The site on Corynebacterium thiamine-phosphate synthase poses a mixed chemical problem. Its loops present basic, acidic and hydroxyl-bearing side chains close together, while neighboring helices offer small nonpolar surfaces, and a 70-residue minibinder must suit both. All structures and binding outcomes described here are computational estimates, and none has been measured.

Target sequence: MSNEEDYAIYLVTDPVLCGARGVVETVRLAVDGGVHTVQLRDKHASFDQQLSQLEQLAVVIDGRAKLVINDRLDVAVEAQRRGIAIDGVHLGQGDKSVLVARDKLGADAVIGLTANTEDHLAAVAALPAGTVDYLGVGVIRPTYTKPDHPPALGIAGFAHLTALASVPTVAIGGVLQEDIAALRSAGAAGVCFVSALCAAEDPEHVARSMAESWKE

Starting binder: QPIFDLDNPDFDDDDFNYAFVKYMREEYQATGGKMSKAEFRRRAEELMKEQGLTPPPGFDFSNYYNIVRR

In the starting model, binder D12, D14 and D15 pair with the basic patch formed by target R41 and K43. Binder F16, P56 and F59 gather around target Y144, and the binder's first and third helices reach target V16, L17 and A199. Each round makes one mutation in the working design, the best so far, and is compared with it.

Round 1 makes N17Y in the binder's first helix, where the asparagine hydrogen-bonds to target D14 and rests against target L17. Predicted binding is far weaker. The variant cannot be placed reliably on the target, so its contacts are unknown, but the ring may be too large for the space.

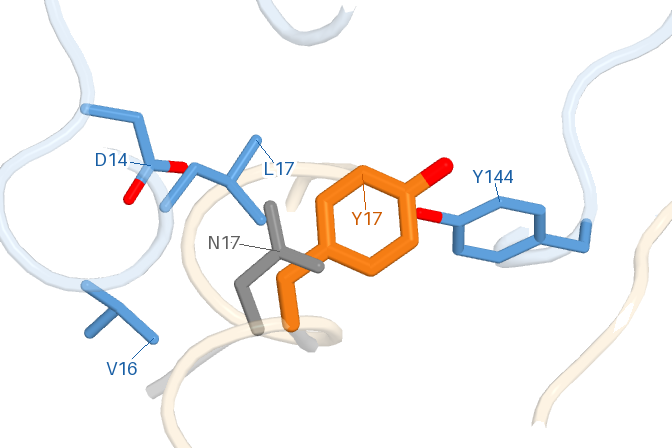
N17Y laid onto the earlier design's pose near target D14, V16, L17 and Y144, with the old side chain gray, the new one orange and target residues blue. Here and below, any dashes link polar atoms that lie close in one sampled model; a bond that most other predictions lack is treated as absent in the text.

Round 2 tests F16I, replacing a first-helix phenylalanine that lies against target Y144 and T145. The mutation weakens predicted binding, and no dependable bound arrangement emerges. Isoleucine is also hydrophobic, so the loss may reflect shape: a branched chain cannot offer the tyrosine a flat aromatic surface.

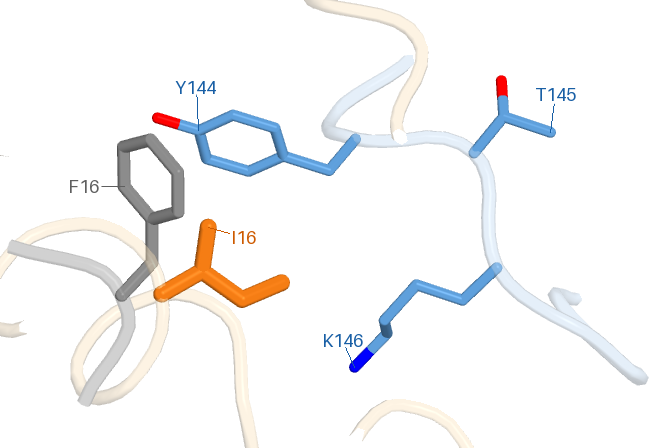
F16I with target Y144, T145 and K146.

In round 3, F11M changes a residue in the loop before the first helix that contacts target T145. Predicted binding is weaker. The model leaves the methionine's contacts uncertain, though a flexible chain plausibly supports this loop less well than a rigid ring.

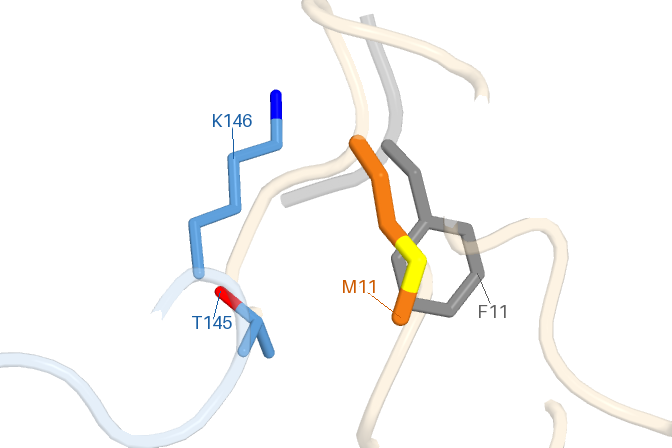
F11M laid onto the earlier design's pose, beside target T145 and K146.

Round 4 returns to the asparagine facing target D14 and L17 with N17W. The result is far weaker predicted binding, with no trustworthy placement of the binder. As with tyrosine, crowding is a likely cause, and the starting sequence remains the working design.

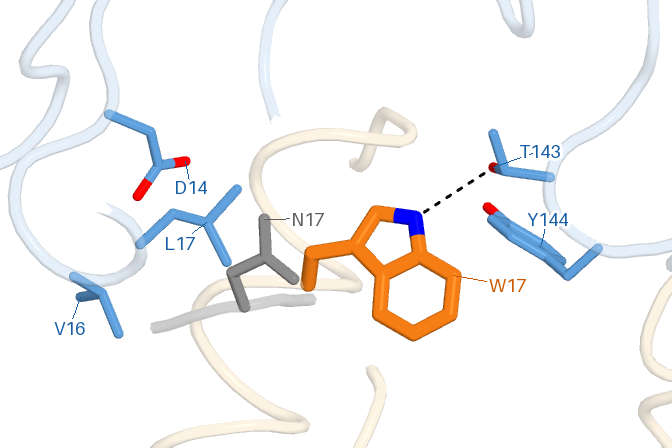
N17W among target D14, V16, L17, T143 and Y144.

Round 5 makes R70Q at the binder's C-terminus, where the arginine only grazes target A20. Predicted binding is stronger, and the mutation is carried forward. The glutamine settles against target G19 and A20 and hydrogen-bonds to the A20 backbone, while binder D13 gains contact with target Y144. A shorter, neutral amide probably suits this loop because its small residues leave backbone accessible and offer no charge for arginine to pair with.

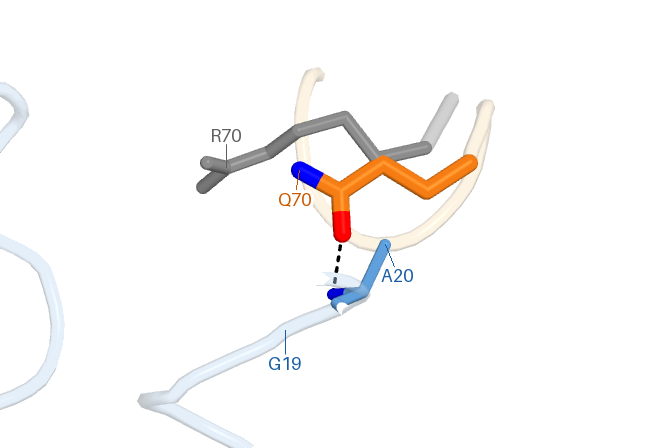
R70Q beside target G19 and A20.

Round 6 introduces T54E at a binder loop position with no persistent target contact. Predicted binding is essentially unchanged, and the mutation is not kept. The glutamate finds no partner either, which may explain the result. Elsewhere, binder D13 trades a hydrogen bond to target Y144 for one to T143, and binder P9 and F11 lose contacts.

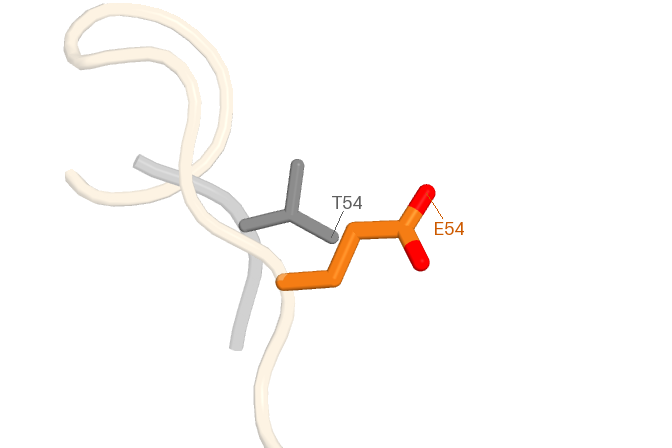
T54E, with no target residue close enough to be drawn.

Round 7 tests Y18N in the first helix, where the working design's tyrosine leans on target H44. Little changes in predicted binding, so the tyrosine stays. The asparagine touches target V16, and the binder shifts, gaining a contact between its L6 and target Y144 while losing others at its P9 and F11. The ring appears dispensable, perhaps because the rearrangement compensates.

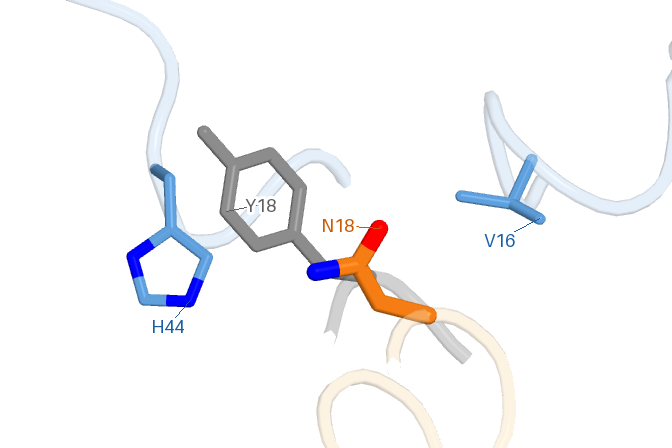
Y18N with target V16 and H44.

Round 8 makes D14Q in the binder's first helix, replacing an aspartate that forms salt bridges with target R41 and K43. Predicted binding is far stronger, and the variant becomes the working design. The glutamine hydrogen-bonds to the backbone of target T13, R41 and K43 and fits against target D14, R41 and K43. Binder D13 gives up contacts at target Y144 and T145 and pairs with R41, although this brings it near the like charge of target D14. The likely advantage is that an amide can donate hydrogen bonds as well as accept them, and adds no negative charge beside the target's aspartate.

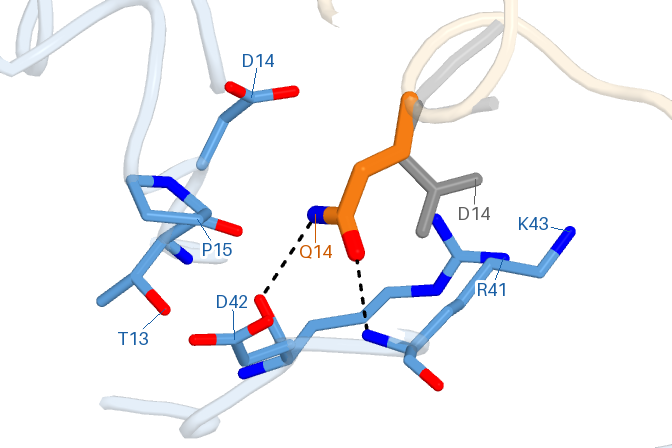
Binder D14Q among target T13, D14, P15, R41, D42 and K43.

In round 9, N63M alters a third-helix asparagine that only brushes target A199. This strengthens predicted binding, and the methionine is retained. It lies against target S195 and A199, suggesting that a longer, nonpolar chain covers a surface the amide hardly reaches. The close approach of binder D13 to target D14 also disappears, as does a contact between binder L53 and target Y144.

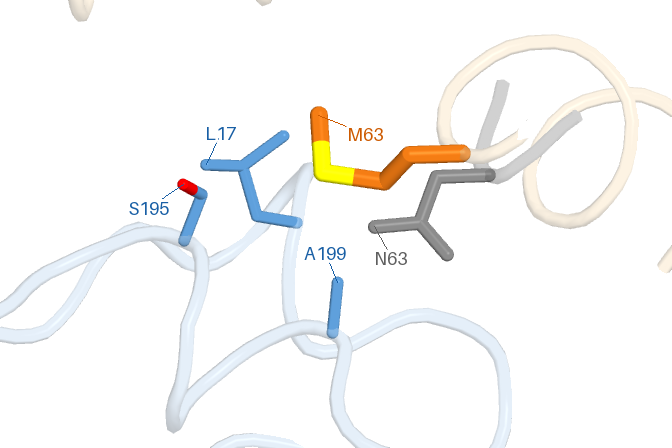
N63M near target L17, S195 and A199.

Round 10 makes P2K near the binder's N-terminus, where the proline has no lasting contact with the target. Predicted binding holds about level, and the mutation is dropped. The lysine also stays unengaged, presumably too distant for its charge to matter.

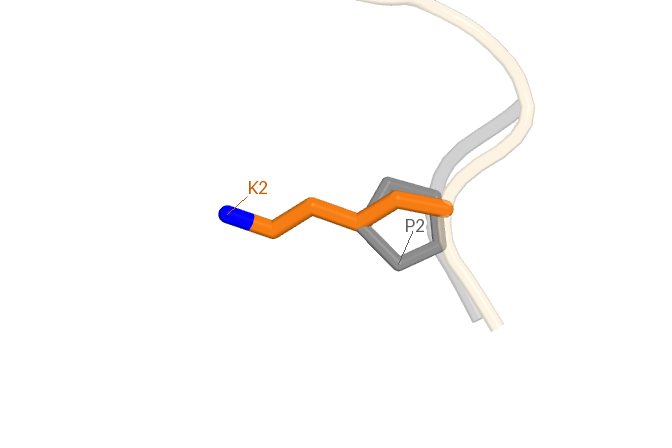
P2K, with no target residue near enough to show.

Round 11 tests N17T, at an asparagine that now touches target V16 and L17 and still hydrogen-bonds to target D14. Predicted binding is about the same, and the working design keeps asparagine. Threonine preserves the nonpolar contacts without the hydrogen bond, so that bond seems unnecessary when the replacement is small and polar.

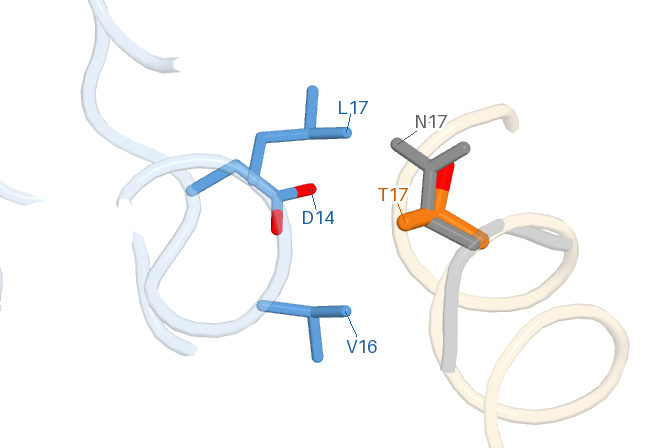
N17T with target D14, V16 and L17.

Round 12 makes N17L, replacing the same partner of target D14, V16 and L17. Here predicted binding is far weaker. Leucine touches only L17, and binder Q14 exchanges its hydrogen bond to the target T13 backbone for one to target D14. Since threonine tolerates losing the asparagine's hydrogen bond, the likelier problem is a somewhat bulkier, wholly nonpolar group disturbing a tight polar junction. Limited room would also fit the tyrosine and tryptophan results.

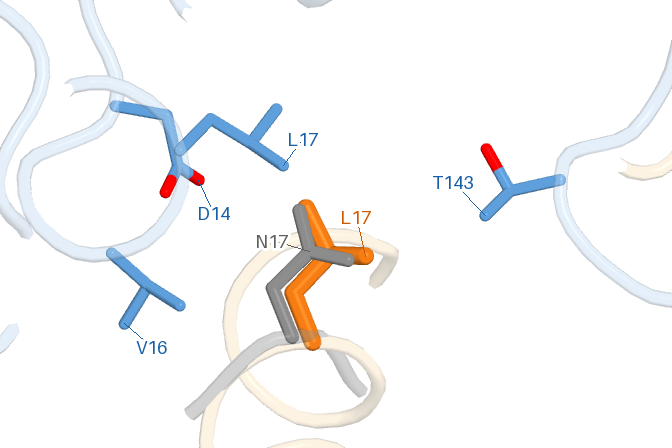
N17L among target D14, V16, L17 and T143.

Round 13 introduces Q29L farther along the first helix, at a glutamine that does not consistently reach the target. There is no appreciable change in predicted binding, and the mutation is not adopted. Binder F11 gains a contact with target K146, but the leucine remains outside the interface, which probably accounts for the outcome.

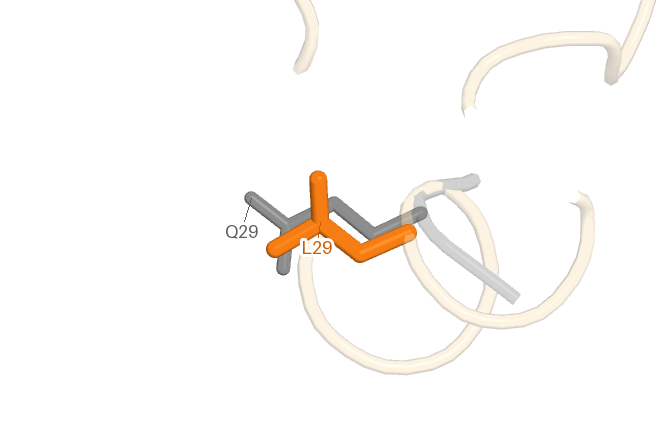
Q29L, with no target residue within drawing distance.

Round 14 makes T54V, at a loop threonine whose backbone now hydrogen-bonds to the backbone of target T145. Predicted binding stays much the same, so threonine remains. Valine keeps that bond, adds another from its backbone to T145 and touches target P147. The interaction here seems to depend mainly on backbone, consistent with the tolerance of glutamate earlier.

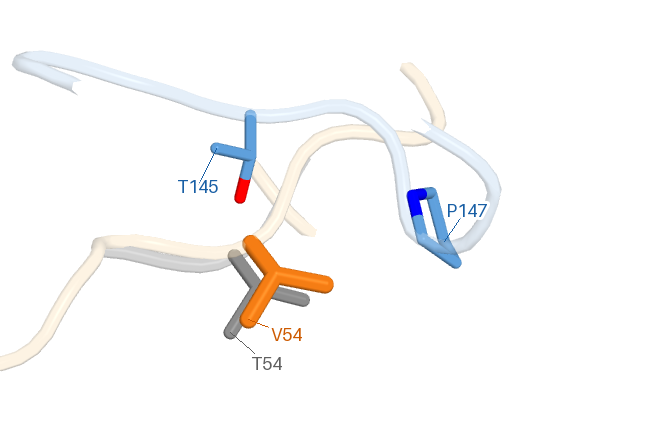
T54V beside target T145 and P147.

In round 15, Y64F removes the hydroxyl from a third-helix tyrosine that makes only glancing contact with target L17. The variant matches the working design in predicted binding, roughly, and does not replace it. Phenylalanine sits against L17, and binder D13 gains contact with target T143. The hydroxyl appears to contribute little at this stage.

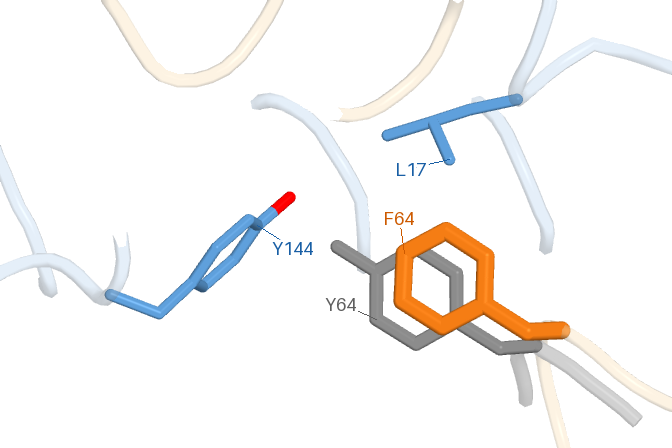
Y64F with target L17 and Y144.

Round 16 tests G58D, at a binder loop glycine with no regular target partner. Predicted binding is about the same, and glycine is kept. The aspartate forms a salt bridge with target R141, and binder L53 touches target Y144. The contacts do not explain why these additions bring no gain.

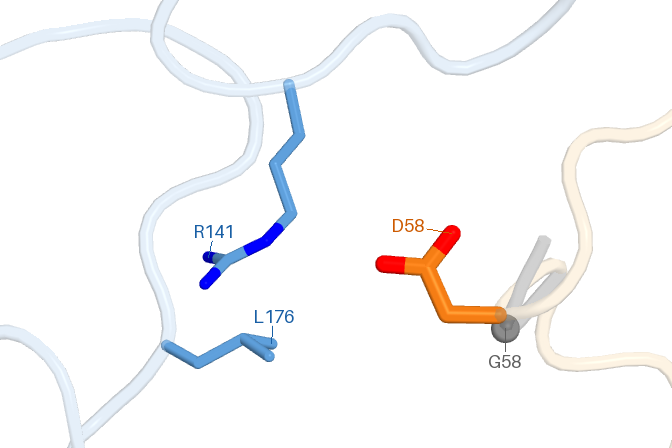
G58D near target R141 and L176.

The best design overall is the one from round 9, which carries D14Q, N63M and R70Q. Its predicted binding is far stronger than that of the start, and its interface is modelled with confidence.

Final binder: QPIFDLDNPDFDDQDFNYAFVKYMREEYQATGGKMSKAEFRRRAEELMKEQGLTPPPGFDFSMYYNIVRQ

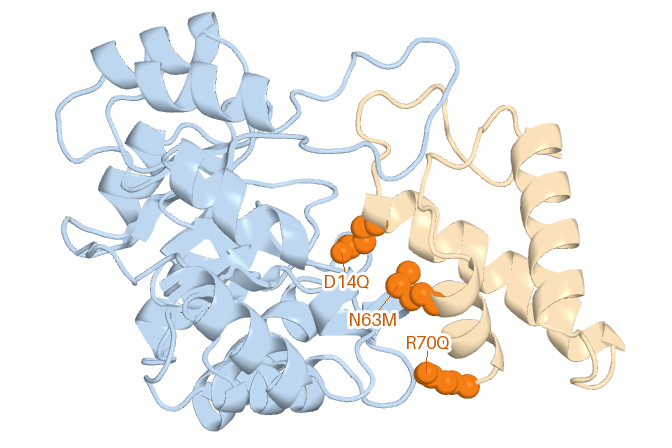
The final complex, with the target pale blue, the binder pale orange and side chains that differ from the start as orange spheres.

The predictions favor a binder that meets the target's basic loop with both charge and neutral hydrogen bonding. Acidic side chains at binder positions 12 and 15 pair with the R41 and K43 patch, while position 14 does much better as a glutamine that engages target backbone. At binder positions 11 and 16, which both lie against target Y144 in the final model, phenylalanine is favored over the nonaromatic replacements tried. Binder position 17 suits a small polar residue, asparagine or threonine, beside target D14, V16 and L17.

Toward the binder's C-terminus, the predictions favor methionine at position 63 against target S195 and A199, and glutamine at position 70 for the backbone of target A20. Binder V21, P56 and I67 supply further nonpolar contacts, though they are untested. The changes to avoid are aromatic residues or leucine at binder position 17 and loss of the rings at 11 and 16. The substitutions tried at binder positions 2, 18, 29, 54, 58 and 64 are tolerated but bring no predicted gain, even where they add a contact.